# Changing a nanobody against an archaeal GTP-dependent dephospho-CoA kinase

The target was an archaeal GTP-dependent dephospho-CoA kinase, an enzyme of coenzyme A synthesis, and the sequence shown may be a single domain of it. The site consisted of a beta strand and the helices and loops around it. Every structure and outcome here was computed, and no affinity was measured.

Target sequence: MYILPESLRNELKKPLGKVVDENRIMDEIKNRKVTAVGDAVTVTIYEKGVVPDLTVVDFKIMRKELKGLREKVSHIGNRVVRINNPPGTITDELWQAVKDAYDGNEKTRIEVTGEEDLAALPCIFLAPENSVVIYGLPGKGIVTVNVNEGKKQLVGKVLGKMSTG

Starting nanobody: QVQLQESGGGLVQAGGSLRLSCAASGSPFPIFLMGWYRQAPGKQRELVAAISIDGITEYANSVKGRFTISRDNAANTVYLQMNSLKPEDTAVYYCNVQEDAPGGVIIEYWGQGTQVTVSS

Structure prediction before any mutation:
């Protein structure tokens, strides 16, 4: 299990990839293996006709205009894994769920009780070649990460700064 | 990972019968729950029937007495016998299975769906 130290929080406010606006996101993800981390980005690309290969959501968007969000997302993926992941952590269950999703061929949705904010890290680190990981970054927008060895090494260094349990 | 193979759908006259089957393969863990959901155009997906590994069944009220769910644990296959079919049974029928993975993790799998059409 990884635990996020306070000293690392500001580093994670920096985007791990390219910040794109909603109108340009299709240019970044078309014809790729797509991982979506977060409720809002998942709905955004799904409504544009993209079914992610891996989806990680916590269903914490409870605003009125998003009342139907759970229903829309509930049809994404034919393999659903439900786990607990406390705030500020990457649990062994989350890590293994991401690994299993990438090792298999089924489109997988991971539903998290707790927080999924750190899930972009294992999703980048464990991703196969030709993957793009998208996530939302508060105050910045939508981030797309073209996964390569450089990005995996960058994430590996971040994980190395986290406490282990 | 579990792979689901659905079969048995098609077109049938009202009052007729169909038998759906769904074979699950590739599971290293017990499949504790198997079942069928359906979705008609413009409607939400609804449970039709479910059966536990120990044979406990549940049915939607709309199908009680007409549909029978069963499973073959040796073949990891679930069956839905649908008798006395009505036009309102027209829907895409989805196999659904749940397995217990280590650490108390529940993994749910959905089939791709098979069309059942009941003509009057």
């Amino acid at each position: 299990m990884y635990i996020l130290p306070e000293s690392l929080r500001n580093e994670l406010k920096k985007p791990l990839g390219k910040v794109v606006d909603e109108n340009r996101i299709m240019d970044e993800i078309k014809n790729r293996k797509v991982t979506a981390v977060g409720d809002a980005v998942t709905v955004t690309i799904y409504e544009k006709g993209v079914v992610p290969d891996l989806t990680v959501v916590d269903f914490k968007i409870m605003r009125k205009e998003l009342k139907g969000l759970r229903e829309k997302v509930s049809h994404i993926g034919n393999r659903v894994v439900r786990i607990n992941n406390p705030p500020g952590t990457i649990t062994d269950e989350l890590w293994q769920a991401v690994k299993d999703a990438y090792d298999g061929n089924e489109k997988t949705r991971i539903e998290v009780t707790g927080e999924e904010d750190l899930a972009a890290l294992p999703c980048i680190f464990l991703a196969p070649e030709n993957s793009v990981v998208i996530y939302g970054l508060p105050g910045k927008g939508i981030v797309t990460v073209n996964v390569n060895e450089g990005k995996k090494q960058l994430v590996g260094k971040v994980l190395g700064k986290m406490s282990t349990g | 990972q579990v792979q689901l193979q659905e079969s048995g759908g098609g077109l049938v006259q009202a009052g007729g019968s169909l038998r759906l089957s769904c074979a699950a393969s590739g599971s290293p863990f017990p499949i504790f729950l198997m079942g069928w959901y359906r979705q008609a155009p413009g409607k939400q997906r609804e449970l039709v029937a479910a059966i536990s590994i120990d044979g406990i069944t549940e049915y939607a009220n709309s199908v009680k007495g007409r549909f029978t769910i069963s499973r073959d644990n040796a073949a990891n296959t679930v069956y839905l016998q649908m008798n006395s079919l009505k036009p309102e049974d027209t829907a895409v029928y989805y196999c659904n299975v749940q397995e217990d993975a280590p650490g108390g993790v529940i993994i749910e799998y959905w089939g791709q769906g098979t069309q059942v059409t009941v003509s009057s």

Numbering runs sequentially along each chain and follows no antibody scheme. In the starting model, the binder's third hypervariable loop (CDR3) lay along the target strand. Binder Ile106, Glu108 and framework Trp110 made backbone hydrogen bonds with target Arg82, Val80 and Asn78, respectively. Other framework residues reached the site's surroundings, including target Glu71 and His75.

All changes were in the binder. Each mutant was built on and compared with the parent sequence, meaning the best design up to that point.

## Valine 105 to leucine, isoleucine 107 to valine, glutamate 108 to glycine

This mutant ranked lower than the starting design, which remained the parent sequence. It could not be placed reliably on the target. In the parent, Val105 had rested on target Ile83, Ile107 had lain against target Arg79 and Val81, and Glu108 had formed a salt bridge with target Arg82. Glycine removed that charge and may have loosened the strand, but the two hydrophobic changes could also have contributed.

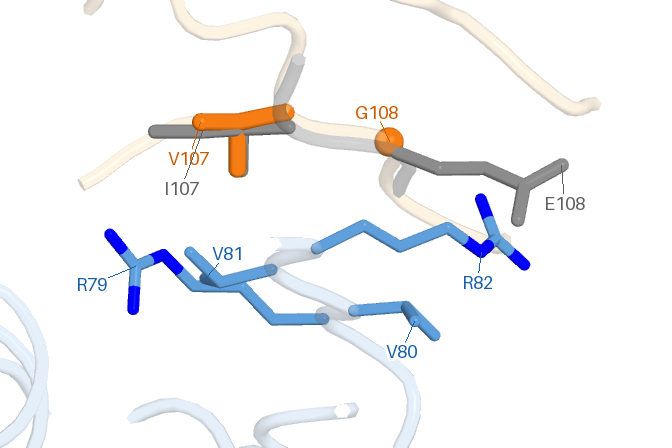
Glutamate 108 to glycine and isoleucine 107 to valine, overlaid on the parent's pose by target Arg79 to Arg82, with old side chains gray, new ones orange and target residues blue. These views use one predicted model apiece and draw its polar contacts as dashes; the description keeps to bonds found in a majority of the models.

## Glycine 103 to arginine

The modelled interaction got stronger, and this mutant became the parent sequence. Gly103, in CDR3, had made no lasting contact with the target. Arginine packed against target Glu93 and formed a salt bridge with it. Its long, positively charged side chain probably helped by reaching an acidic partner that glycine could not.

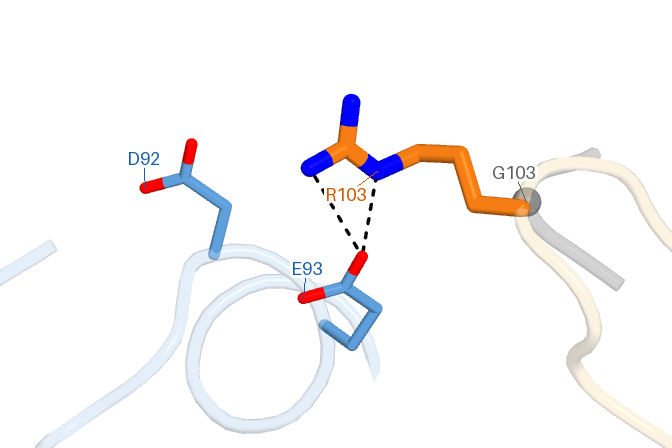
Glycine 103 to arginine, with target Asp92 and Glu93.

## Aspartate 100 to arginine, arginine 103 to glycine

The pair underperformed in silico and was dropped. Binder position 100, in CDR3, had no stable target contact with either residue, while glycine at 103 gave up the salt bridge to target Glu93. Binder Val105 also lost its packing on target Ile83 and Glu93, and binder Ile106 its backbone bond to target Arg82. Losing the charge pair was a plausible cause, although the starting design had held Ile83 and Arg82 without it, so Arg100 may have played a part.

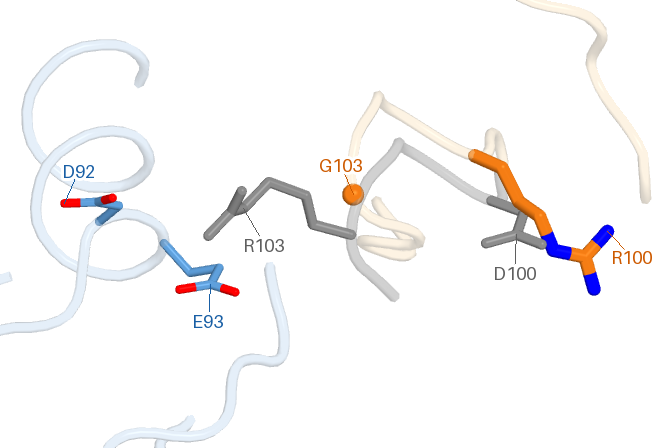
Arginine 103 to glycine and aspartate 100 to arginine, with target Asp92 and Glu93.

## Glutamate 108 to leucine

This single change was predicted to impair binding severely, so the parent sequence stood. The model found no dependable binding position. Leucine could in principle still make the backbone bond to target Val80, but it had no charge to offer target Arg82. That pointed to the glutamate side chain as an important part of the interface.

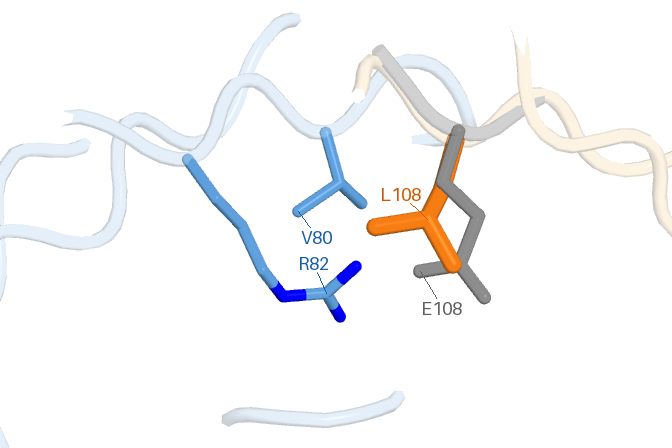
Glutamate 108 to leucine, overlaid on the parent's pose by target Val80 and Arg82.

## Arginine 103 to glycine, glycine 104 to leucine, glutamate 108 to proline

The mutant ranked far lower and was discarded, its placement on the target uncertain. It lacked the side chains for both salt bridges, to target Glu93 and Arg82. Proline also has no amide hydrogen, which suits backbone pairing with target Val80 poorly. Binder Gly104 had only grazed Arg82, and the effect of leucine there could not be separated out.

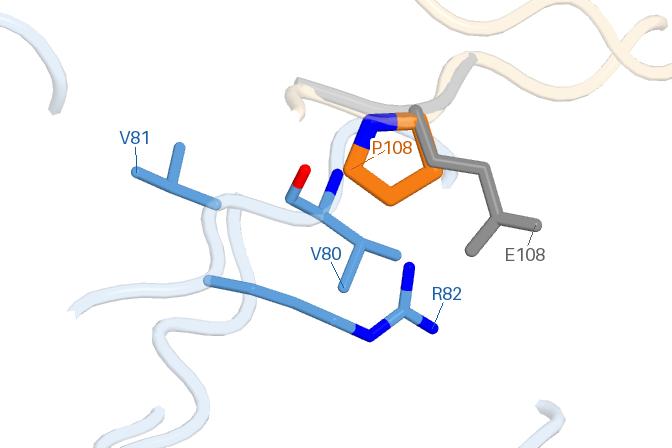
Glutamate 108 to proline, overlaid on the parent's pose by target Val80, Val81 and Arg82.

## Isoleucine 107 to arginine

The modelled interaction got much weaker, and the parent sequence was kept. No convincing complex emerged. Isoleucine, a branched hydrophobic residue that favors strands, had packed against target Val81 and Arg79. Arginine probably fitted that surface badly and brought a positive charge close to Arg79.

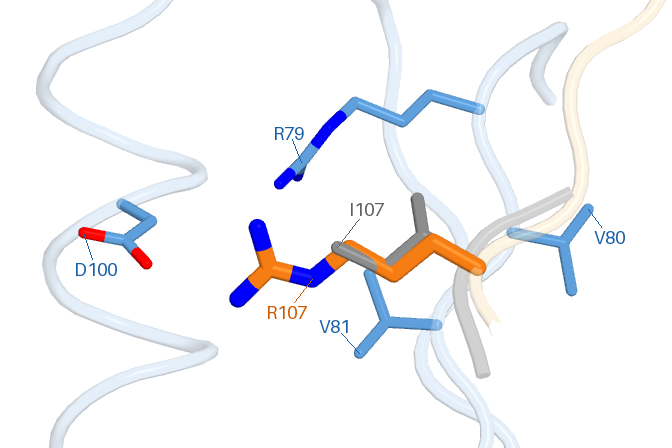
Isoleucine 107 to arginine, overlaid on the parent's pose by target Arg79, Val80, Val81 and Asp100.

## Arginine 103 to tyrosine, glutamate 108 to tryptophan

Together these changes underperformed badly in silico and were not carried forward. The binding position was unresolved. Neutral aromatic rings replaced the charges that had paired with target Glu93 and Arg82, and any packing they offered apparently failed to compensate.

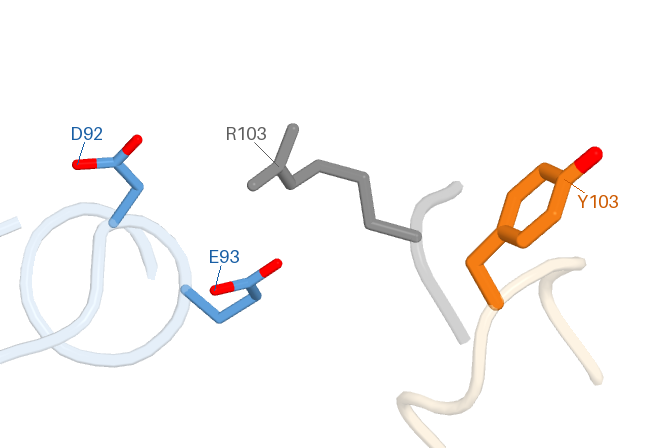
Arginine 103 to tyrosine, overlaid on the parent's pose by target Asp92 and Glu93.

## Glycine 104 to asparagine, glutamate 108 to aspartate

This mutant ranked lower, leaving the parent sequence in place. Its orientation on the target was too uncertain to assign contacts. Aspartate kept the negative charge but is one carbon shorter, so it may have reached target Arg82 less well. Asparagine could instead have altered the loop at 104, and this pair could not distinguish the two explanations.

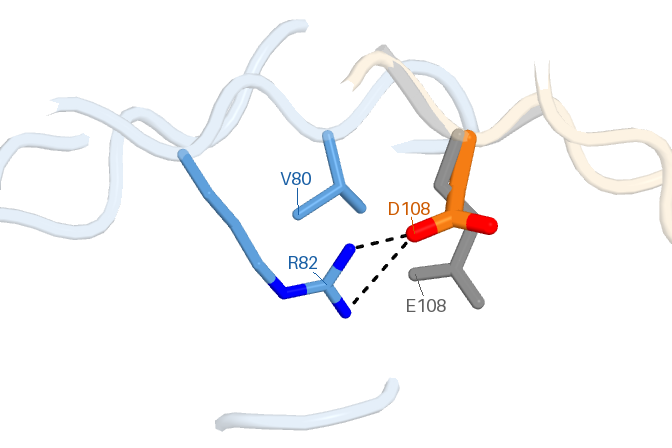
Glutamate 108 to aspartate, with target Val80 and Arg82.

## Glutamate 108 to tryptophan

Tryptophan alone was predicted to impair binding greatly and was not kept. With binder Arg103 still present, the model again failed to settle on a complex. As with leucine, the likely cause was the missing salt bridge to target Arg82. This change was therefore enough for a large drop without tyrosine at 103.

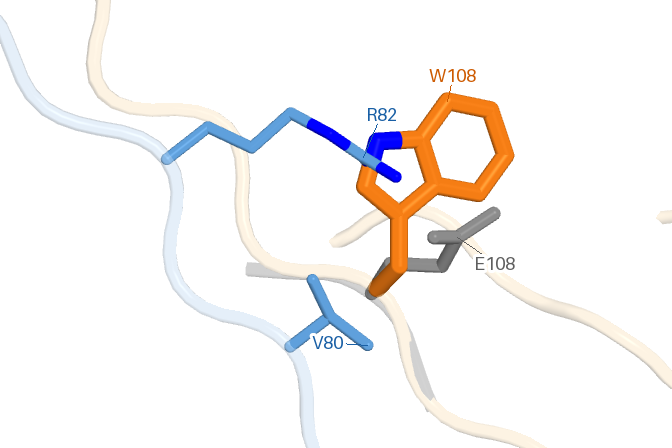
Glutamate 108 to tryptophan, overlaid on the parent's pose by target Val80 and Arg82.

## Valine 105 to arginine, isoleucine 106 to proline, isoleucine 107 to glutamine

The three changes ranked far below the parent sequence, which was retained. They gave no trustworthy binding geometry. Polar side chains replaced the residues that had packed on target Ile83 and Glu93 (Val105) and on target Arg79 and Val81 (Ile107). Between them, proline could have disrupted the backbone bond to target Arg82. Any of these might have been responsible.

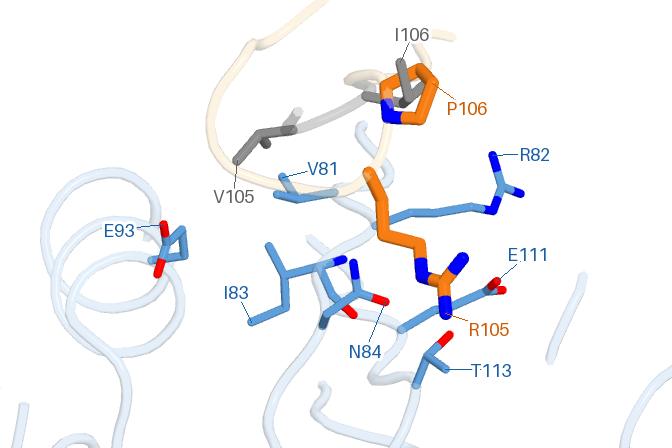
Valine 105 to arginine and isoleucine 106 to proline, overlaid on the parent's pose by target residues including Arg82, Ile83 and Glu93.

## Glycine 104 to valine, glutamate 108 to glutamine

The modelled interaction became far weaker, and both changes were dropped. The nanobody had no well-defined position. Glutamine nearly matches glutamate in shape but is neutral, so the result fitted a need for charge opposite target Arg82. Valine may also have strained the loop where glycine had been flexible.

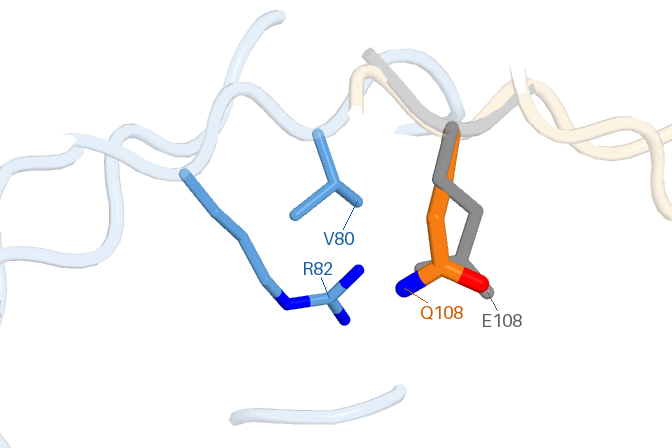
Glutamate 108 to glutamine, overlaid on the parent's pose by target Val80 and Arg82.

## Isoleucine 106 to phenylalanine, isoleucine 107 to leucine

This mutant underperformed by a wide margin in silico, so the parent sequence stayed. Its complex could not be modelled with confidence, although both positions remained hydrophobic. Leucine may have fitted target Arg79 and Val81 less well, or phenylalanine may have disturbed the backbone pairing with target Arg82. Both changes removed beta branching, a fork at the first side-chain carbon that favors an extended backbone.

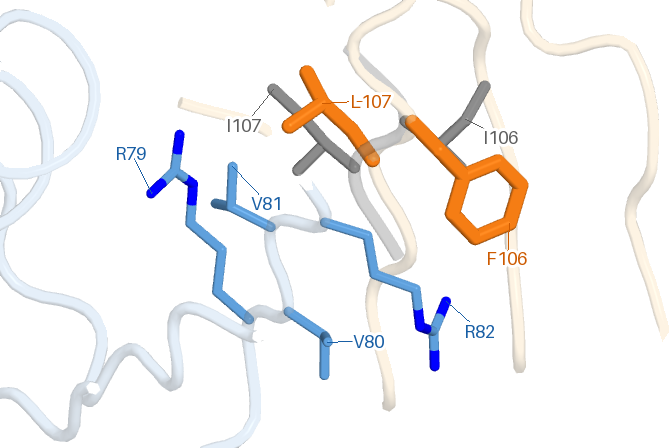
Isoleucine 107 to leucine and isoleucine 106 to phenylalanine, with target Arg79 to Arg82.

## Proline 28 to glutamate, isoleucine 106 to threonine

These changes were predicted to improve binding, and both entered the parent sequence. Position 28, in CDR1, made no persistent target contact before or after. Threonine, polar but still beta-branched, preserved the backbone bond to target Arg82, suggesting that 106 did not need a hydrophobic side chain. The contacts did not explain the gain or assign it to either change.

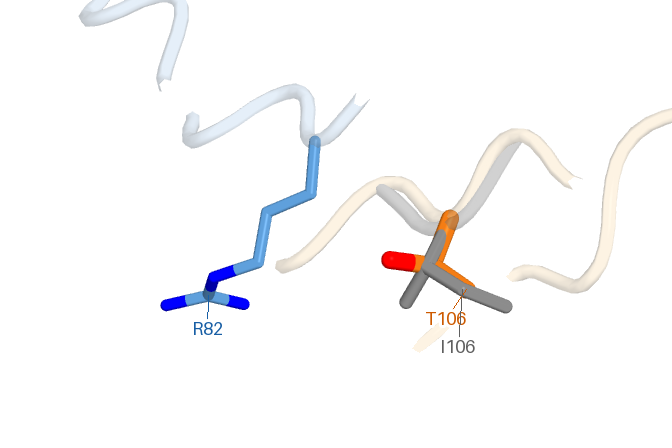
Isoleucine 106 to threonine, with target Arg82.

## Aspartate 100 to arginine, tyrosine 109 to valine

The mutant ranked higher and took over as the parent sequence. Binder Tyr109 had packed against target Arg79 and hydrogen-bonded to it, whereas valine only brushed target Asn78 and Arg79. Binder Arg100 again stayed out of regular contact. An improvement with less contact had no clear explanation, though valine's preference for strands may have helped. Arg100, earlier part of a lower-ranked pair, was evidently tolerated here.

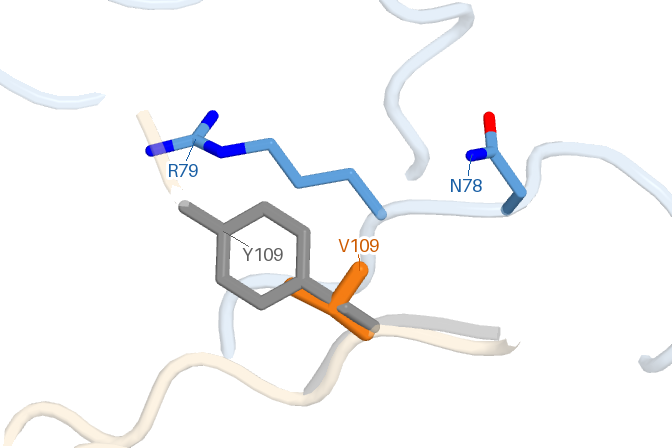
Tyrosine 109 to valine, with target Asn78 and Arg79.

## Arginine 103 to tyrosine, valine 105 to lysine, glutamate 108 to arginine

A large impairment of binding was predicted, and the parent sequence was unchanged. No reliable arrangement of the two proteins was found. Tyrosine removed the charge facing target Glu93, and lysine replaced the compact valine on target Ile83. Arginine at 108 would have set a like charge against target Arg82. The individual costs could not be separated.

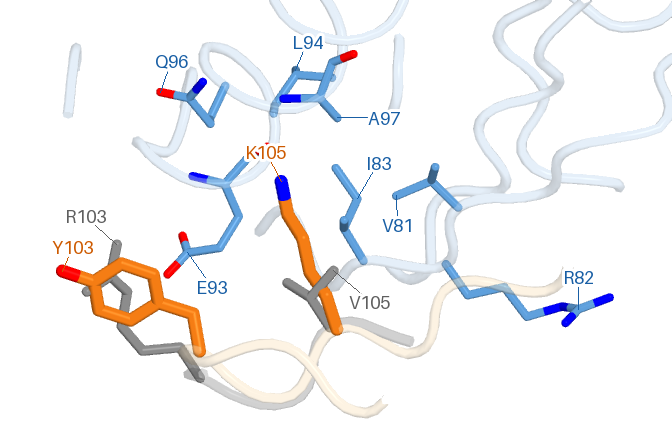
Arginine 103 to tyrosine and valine 105 to lysine, overlaid on the parent's pose by target residues including Arg82, Ile83 and Glu93.

## Glutamate 58 to lysine, proline 102 to arginine, arginine 103 to lysine

This mutant outperformed the parent sequence in silico, and all three changes were kept. Lys103 retained the packing and salt bridge with target Glu93, so either long basic residue could fill that role. Positions 58, in CDR2, and 102, in CDR3, had no consistent target contact before or after. Added positive charge or altered loop flexibility may have helped, but the contacts left the gain unexplained.

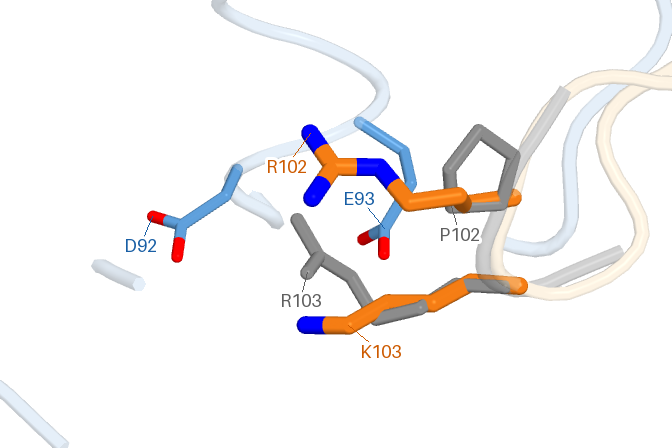
Arginine 103 to lysine and proline 102 to arginine, with target Asp92 and Glu93.

## The resulting design

That last mutant was the best overall. It ranked far higher than the start and had a confidently predicted interface. It differed from the start in carrying Glu28, Lys58, Arg100, Arg102, Lys103, Thr106 and Val109.

Final nanobody: QVQLQESGGGLVQAGGSLRLSCAASGSEFPIFLMGWYRQAPGKQRELVAAISIDGITKYANSVKGRFTISRDNAANTVYLQMNSLKPEDTAVYYCNVQERARKGVTIEVWGQGTQVTVSS

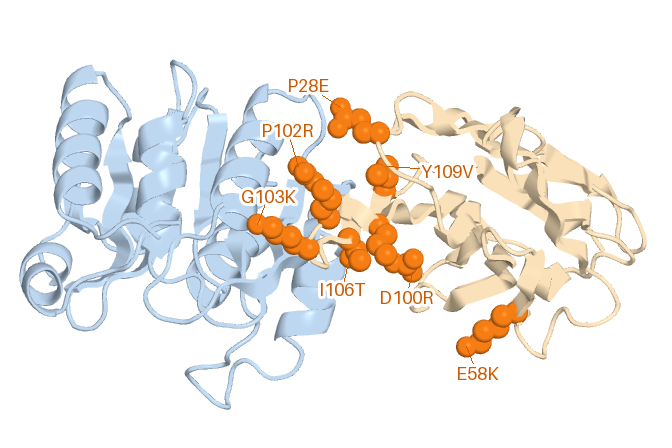
The whole final complex, with the target pale blue, the binder pale orange and side chains that differ from the start as orange spheres.

## What this target wants from a binder

The predictions favored a strand paired with the target's own, through backbone bonds from binder positions 106, 108 and 110 to target Arg82, Val80 and Asn78. They also favored two salt bridges: glutamate at binder 108 for target Arg82, and lysine or arginine at binder 103 for target Glu93. Every mutant that replaced Glu108 ranked lower, including the two that changed nothing else.

Branched hydrophobic residues supplied the packing, with binder Val105 on target Ile83 and Glu93, and binder Ile107 on target Arg79 and Val81. Position 106 accepted isoleucine or threonine, and 109 did not need an aromatic ring. In the framework, Gln1 contacted target Arg79 and the backbone of target Asp100, Arg45 lay against target His75, and Trp110 packed on target Asn78. These three were never varied.

The clearest things to avoid, by these predictions, were loss of the negative charge at 108 and arginine at 107. Proline within the paired strand and replacements of binder Gly104 or Val105 also appeared only in lower-ranked mutants, but always alongside other changes, so the case against them was less certain.